# Shaping a minibinder against a CinA C-terminal domain protein

The target was a CinA C-terminal domain-containing protein from Bacteroidota. Its binding site comprised an exposed strand and the helices and loops around it. Every structure and binding effect described here was computed, not measured.

Target sequence: MSSLEKVIASKFKELNKTLSIAESCTGGSICSKIVSNDGASSYFKGGVVCYSTESKINILGLDAKTINNYSVVSKEVCELMAISVKNLFNSDFSIATTGNAGPGKGESNAKIGKVFISVATENNVNTYELNFDGDRKKVINNTILRALELLNDNL

Starting 69-residue binder: QRRRDDDAVVFFLNPEDNRLYAMLLNAGDDGLDPDDFEEIEVDANDPEAIRAVIRRFVRLLRRRRRRRS

In silico complex, binder last:
Amino acid sequence: MSSLEKVIASKFKELNKTLSIAESCTGGSICSKIVSNDGASSYFKGGVVCYSTESKINILGLDAKTINNYSVVSKEVCELMAISVKNLFNSDFSIATTGNAGPGKGESNAKIGKVFISVATENNVNTYELNFDGDRKKVINNTILRALELLNDNL
Amino acid sequence: QRRRDDDAVVFFLNPEDNRLYAMLLNAGDDGLDPDDFEEIEVDANDPEAIRAVIRRFVRLLRRRRRRRS
Repeated sequence: MSSLEKVIASKFKELNKTLSIAESCTGGSICSKIVSNDGASSYFKGGVVCYSTESKINILGLDAKTINNYSVVSKEVCELMAISVKNLFNSDFSIATTGNAGPGKGESNAKIGKVFISVATENNVNTYELNFDGDRKKVINNTILRALELLNDNL
Repeated sequence: QRRRDDDAVVFFLNPEDNRLYAMLLNAGDDGLDPDDFEEIEVDANDPEAIRAVIRRFVRLLRRRRRRRS
């Protein structure tokens, strides 16, 4: 696909729907990839980068007990990030990512390369557990690609 | 030159100073540029205040798409 971002933009324009994004390990790179295509502002409302546990609580309003029970790298936390950012921006869809891109361990015991991606639609939240090989750059690049593919699959 | 009315905004809570920052994302950017971060004056320990500021910025950016300077 020569430009997945352009396909996504066309689908959002046709549906007249909007998108927001919550990122952890990807550091804003999914947001950046979305805006790389002119016209993204017609559907993309913006996003948040929540690296730390504290930022997930303070920006997204996640419950501290839930994070302690499941870990920041988990299906449960990733789904809550997607739901929360969708509500925060009042968007119809959202993406959330959390994982361990390395080289360090971060705030979890997850192995390097473990990533969760959630796509929240108007009616449900779909979450995908992924394990990528390679260094931090490769993990992040693969996460960006998969997040866009999964968003596209859910449109 | 770098600013566009239809740009998206990304928010980041800096764990080192516990302050909220916002960054405009422009077409063609390949990631977050530290020089593009602007501090937002808000109580970073007040989630409702943070969310109110974010919603205000989102509304402001949508209005700018239709206004002439």

In the starting model, the binder's first strand paired with target Gly47 and Val49. Its helix lay against target Asn58, Ile59, Leu88 and Phe89, while its second strand and the following loop met target Cys31, Ser32 and Val35. Each step made replacements in the template, meaning the best binder so far, and was judged against it.

## Step 1

Ala27 to Arg, Asp29 to Val, Asp30 to Asn and Arg55 to Glu together underperformed in silico. No reliable pose emerged. The three loop residues had only grazed the target, but helical Arg55 had hydrogen-bonded to the backbone of target Asn87 and Leu88. Glutamate cannot donate such bonds, which may have mattered.

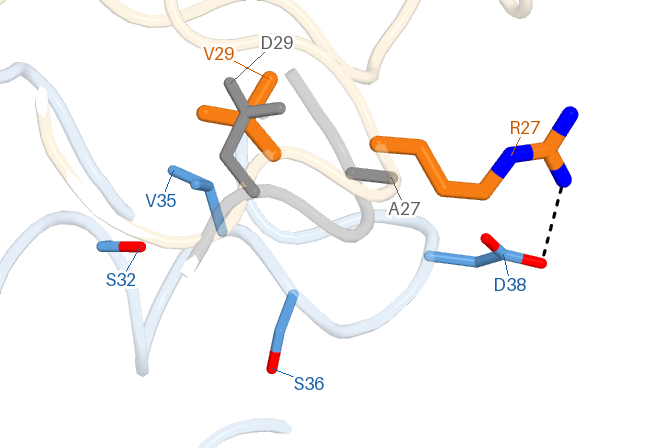
Binder Ala27 to Arg and Asp29 to Val near target Ser32, Val35, Ser36 and Asp38, with old side chains gray, new ones orange and target residues blue. These views use one predicted model apiece and draw its polar contacts as dashes; the text follows the consensus of the predictions, so the two can differ.

## Step 2

Leu25 to Trp, Ala44 to Gln and Pro47 to Ile gave a large predicted loss. The binder could not be placed with confidence. Leu25, on the second strand, had rested on target Cys31 and Val35, where tryptophan may be too bulky. Ala44 and Pro47 had both engaged target Asn58, so that contact was also at risk.

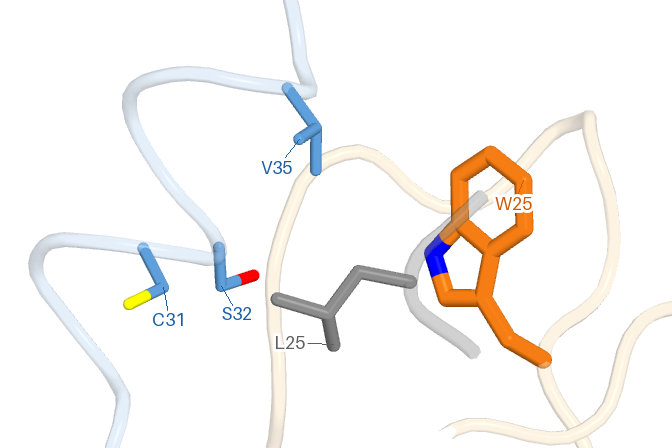
Binder Leu25 to Trp, laid onto the earlier pose, beside target Cys31, Ser32 and Val35.

## Step 3

With Phe11 to Trp, Leu13 to Ala, Leu25 to Met and Arg65 to Gln, the design was strongly disfavored by the calculation. Its pose was uncertain. On the pairing strand, Phe11 had leaned on target Phe89, and Leu13 on target Ser55 and Ile59. Enlarging one and shortening the other plausibly spoiled the hydrophobic fit.

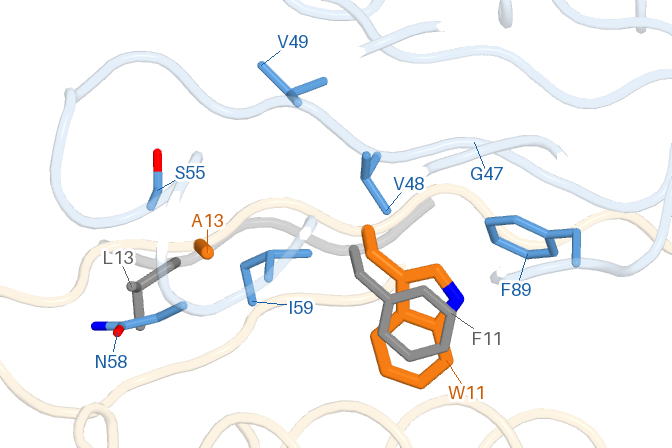
Binder Phe11 to Trp and Leu13 to Ala near target Val48, Ser55, Ile59 and Phe89.

## Step 4

Val9 to Ala, Ala27 to Glu, Asp29 to Asn and Arg55 to Gln left predicted binding about the same. Ala9 kept the backbone pairing with target Gly47, and neither new loop residue made steady contact. Gln55, still a hydrogen-bond donor, held the bond to target Leu88 but not to Asn87. The template stayed.

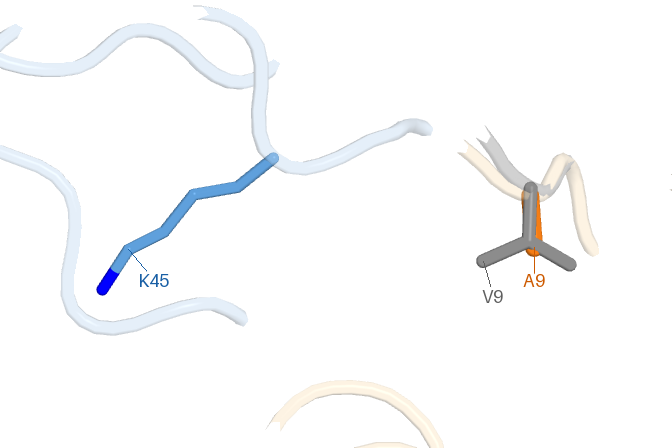
Binder Val9 to Ala beside target Lys45.

## Step 5

The variant with Leu13 to Arg, Asp29 to Ser, Ala44 to Thr and Arg51 to Phe was expected to be a much weaker binder. It had no dependable pose. Placing a charge where Leu13 had covered hydrophobic target Ile59 was one likely cost, though Ala44 and Arg51 had also touched the target.

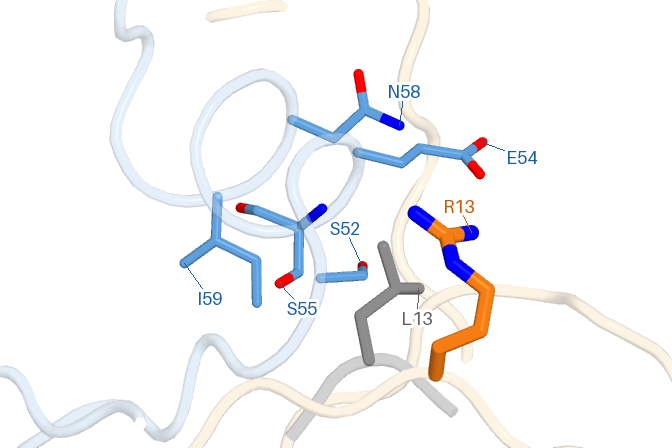
Binder Leu13 to Arg, laid onto the earlier pose, near target Glu54, Ser55, Asn58 and Ile59.

## Step 6

Asp6 to Asn, Val9 to Tyr, Val10 to Thr and Arg62 to Glu performed much like the template in silico. Glu62 turned a like-charge encounter with target Lys45 into a salt bridge. Asn6 hydrogen-bonded to target Asp38 instead of Ser41, Thr10 shifted from target Cys31 to Gly47 and Val48, and Tyr9 kept the strand pairing. Lost loop contacts with target Gly28 and Ser32 may have offset any benefit, and the set was dropped.

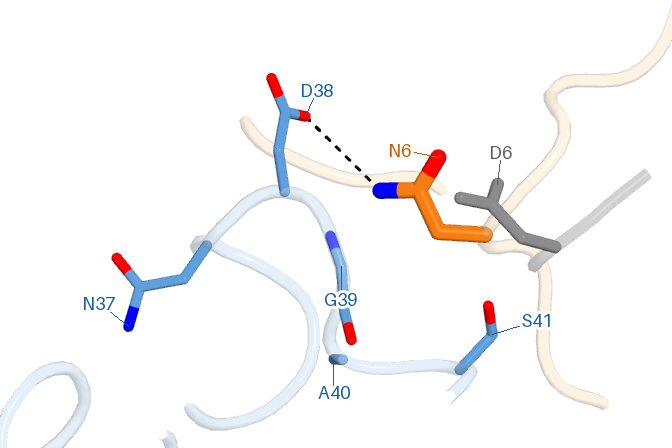
Binder Asp6 to Asn near target Asp38 and Ser41.

## Step 7

A large predicted loss followed Asp6 to Asn, Leu20 to Thr and Leu32 to Pro. The model settled on no clear pose. Since step 6 had tolerated Asn6, suspicion fell on the others. Leu20 had brushed target Ile59, and Leu32 had sat against target Gly28, in a binder loop that proline could distort.

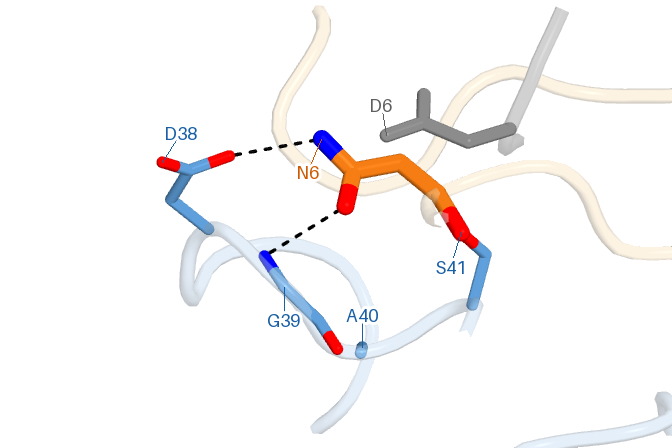
Binder Asp6 to Asn beside target Asp38, Gly39, Ala40 and Ser41.

## Step 8

Phe11 to Leu, Leu25 to Phe, Leu32 to Ala and Arg51 to His underperformed badly in silico. Docking was unresolved. All four original side chains had made packing contacts, with target Phe89, Cys31 and Val35, Gly28, and Leu88 respectively. The first three stayed hydrophobic, suggesting that shape mattered as well as greasiness.

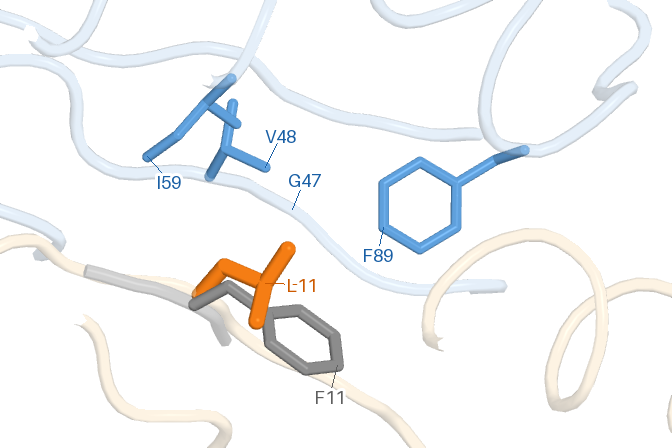
Binder Phe11 to Leu near target Val48, Ile59 and Phe89.

## Step 9

The calculation strongly disfavored Phe11 to Trp, Asp29 to Ile, Ala44 to Asn and Arg62 to Gln. No trustworthy complex resulted. As in step 3, the larger ring may have fitted poorly by target Phe89. Ala44, whose backbone had bonded to target Asn58, was another suspect.

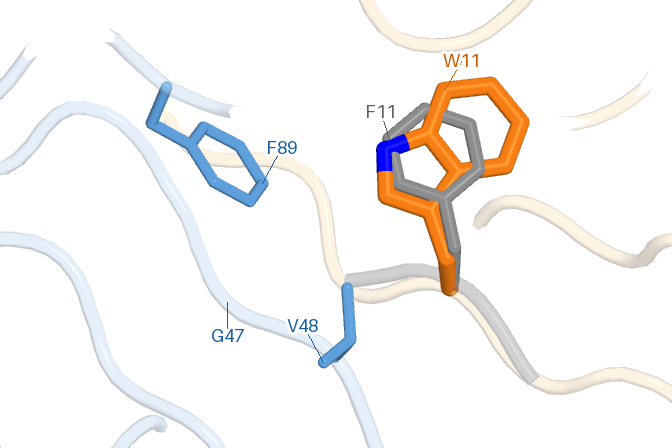
Binder Phe11 to Trp near target Gly47, Val48 and Phe89.

## Step 10

Val58 to Ile, alone, made no clear predicted difference. Both side chains reached from the helix to target Phe89, so the extra carbon seemed to fit without adding much. Binder Phe11 gained contact with target Val48, while Asp6 lost a hydrogen bond to target Ser41. The starting design remained the template.

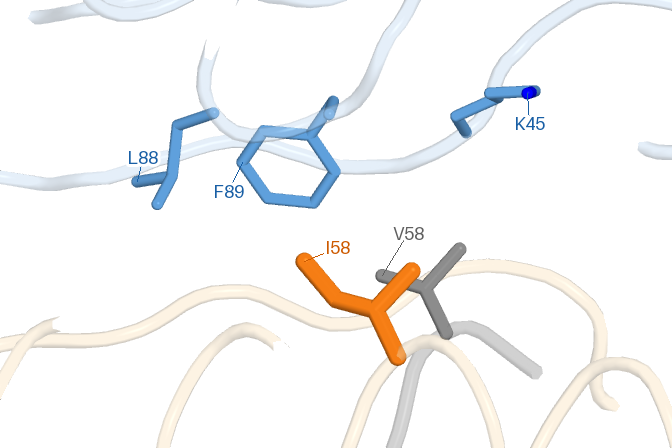
Binder Val58 to Ile near target Lys45, Leu88 and Phe89.

## Step 11

Ile50 to Val, Ile54 to Met, Val58 to Leu and Arg62 to Glu outperformed the template in silico and were all kept. The helix repacked: Val50 retained target Ile59 but left Asn58, Met54 traded target Phe89 for Ile59 while keeping Leu88, and Leu58 spanned target Leu88 and Phe89. Glu62 replaced repulsion from target Lys45 with a salt bridge. That bridge had brought no net gain in step 6, so the hydrophobic repacking probably contributed.

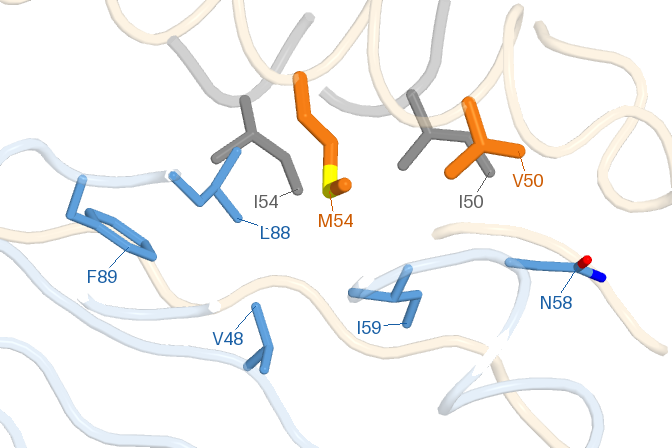
Binder Ile54 to Met and Ile50 to Val near target Asn58, Ile59, Leu88 and Phe89.

## Step 12

Val9 to Pro, Asp30 to Pro and Arg51 to Gln produced a predicted gain and entered the template. Pro9, lacking an amide hydrogen, gave up the backbone bond Val9 had by then made to target Lys45, along with contact with Phe89, yet still paired with Gly47. Pro30 met target Ser36, where aspartate had made no lasting contact. Gln51 exchanged packing on target Gly61 for a hydrogen bond to the Ile59 backbone. The prolines may also have stiffened the binder.

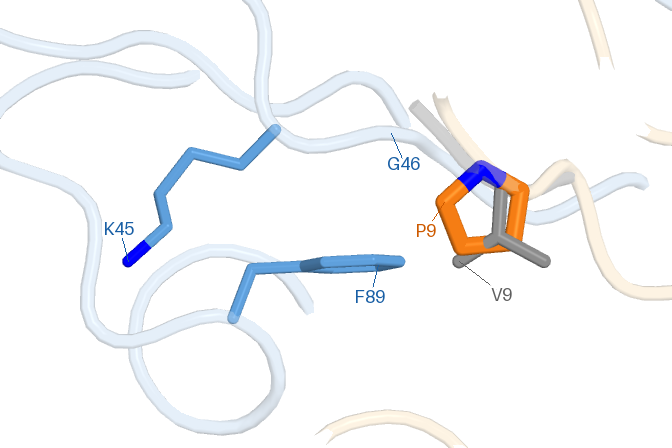
Binder Val9 to Pro near target Lys45, Gly46 and Phe89.

## Step 13

Met54 to Ile, restoring the original residue, was favored by the calculation and carried forward. Ile54 touched target Leu88 but lacked methionine's reach to Ile59, and other contacts came and went, so they did not explain the gain. The less flexible side chain perhaps suited the repacked helix. Step 11 had apparently gained despite Met54.

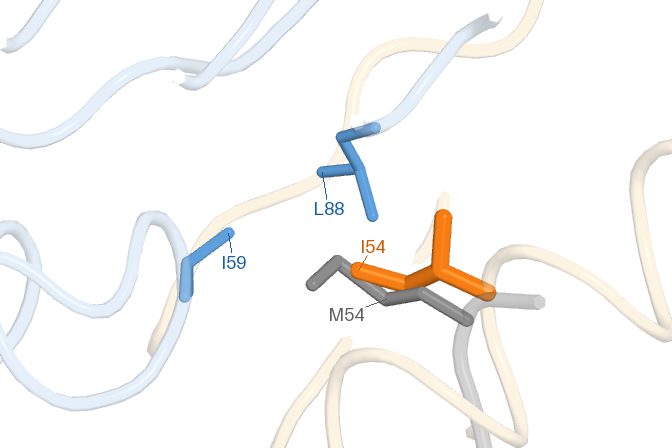
Binder Met54 to Ile beside target Ile59 and Leu88.

## Step 14

Asn26 to Gly, Gly31 to Glu and Asp35 to Ala were neutral in silico. These loop positions lay at the fringe: residue 26 skimmed target Val35 before and after, Glu31 just reached target Ser32, and residue 35 stayed clear. The set was not kept.

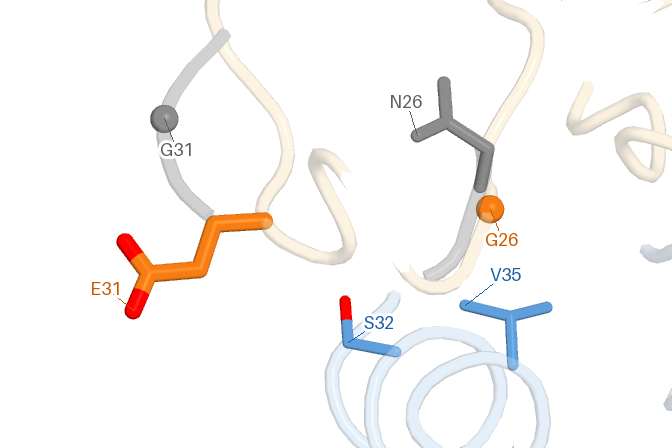
Binder Asn26 to Gly and Gly31 to Glu near target Ser32 and Val35.

## Step 15

After Leu58 to Thr, expected binding was essentially unchanged. Threonine still contacted target Phe89, presumably through its methyl group, and binder Ile54 now reached that ring too. With step 10, this suggested a tolerant position. Leu58 stayed.

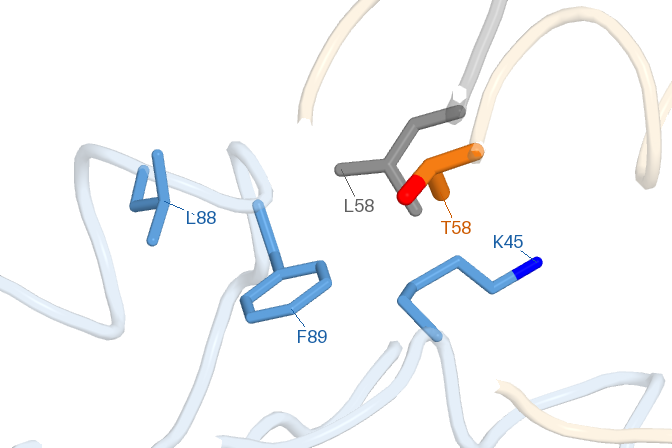
Binder Leu58 to Thr near target Lys45, Leu88 and Phe89.

## Step 16

The design carrying Ala8 to Val, Met23 to Gln, Gly31 to Glu and Ser69 to Arg was expected to be a stronger binder and became the template. On the first strand, Ala8 had touched only target Phe44, whereas the larger Val8 also covered Val35 and Ser41. Gln23 and Arg69 made no persistent contact, and Glu31 only grazed target Ser32. Val8 was thus the likeliest contributor, though it was never tested alone.

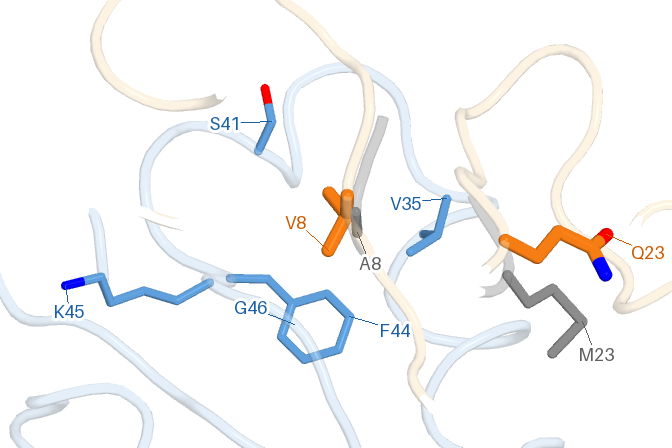
Binder Ala8 to Val and Met23 to Gln, shown with target Val35, Ser41 and Phe44.

## Step 17

Asp6 to Glu, Leu32 to Lys and Ala44 to Arg brought a predicted loss and were discarded. Glu6 escaped the like charge of target Asp38, and Arg44 added a salt bridge to target Glu54 while keeping its backbone bond to Asn58. However, Lys32 lost leucine's contact with target Gly28, and binder Phe12 and Pro30 lost contacts with target Tyr51 and Ser32. Those losses may have outweighed the better charge pairing.

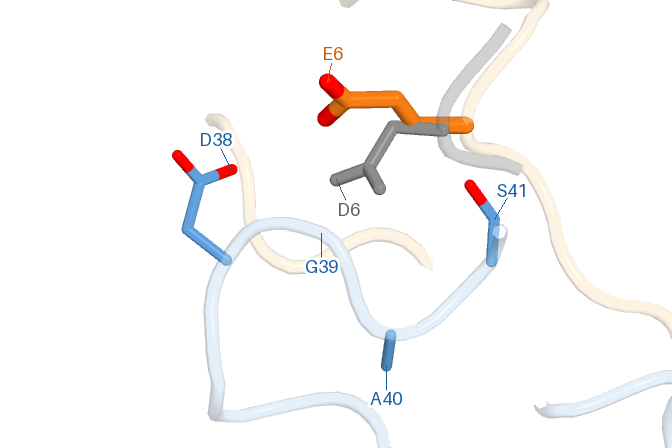
Binder Asp6 to Glu near target Asp38 and Ser41.

## The resulting design

The best design came from step 16 and kept the replacements of steps 11, 12 and 13, with position 54 back at isoleucine. It had a confidently modelled interface and far outperformed the start in silico.

Final sequence: QRRRDDDVPVFFLNPEDNRLYAQLLNAGDPELDPDDFEEIEVDANDPEAVQAVIRRFLRLLERRRRRRR

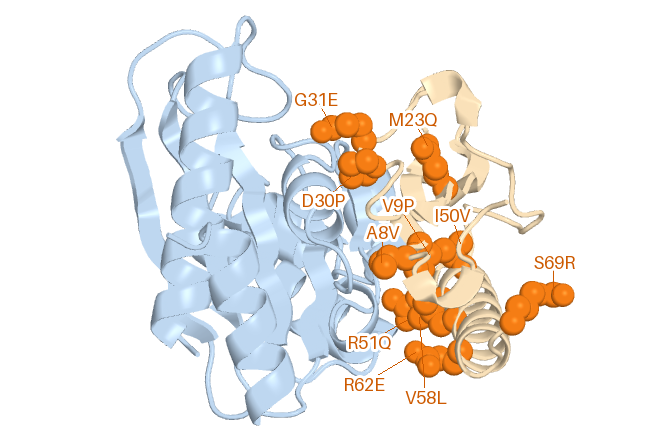
The final complex, with the target pale blue, the binder pale orange and side chains that differ from the start as orange spheres.

## What this target wants

The predictions favored a binder strand paired through positions 9 and 11 with target Gly47 and Val49, and lined with hydrophobic side chains. These were Val8 against target Val35 and Phe44, Val10 against Cys31, Phe11 against Phe89, Phe12 against Val49 and Tyr51, and Leu13 against Ile59. Position 9, bonding through its backbone, accepted varied side chains.

On the helix, they favored aliphatic residues at 50, 54 and 58, facing target Ile59, Leu88 and Phe89. Isoleucine beat methionine at 54, while 58 also tolerated threonine. Hydrogen-bond donors at 51 and 55 suited the target's exposed backbone. Glu62 removed a repulsion from target Lys45, although its salt bridge did not persist in the final model. Binder Leu25, Pro30 and Leu32 covered the target surface from Gly28 to Ser36.

The calculations argued against disturbing binder Phe11, Leu13, Leu25, Leu32 or Ala44. Every variant that changed one of them underperformed, though always alongside other replacements. Adding a salt bridge was no guarantee of a predicted gain, particularly when packing was lost elsewhere.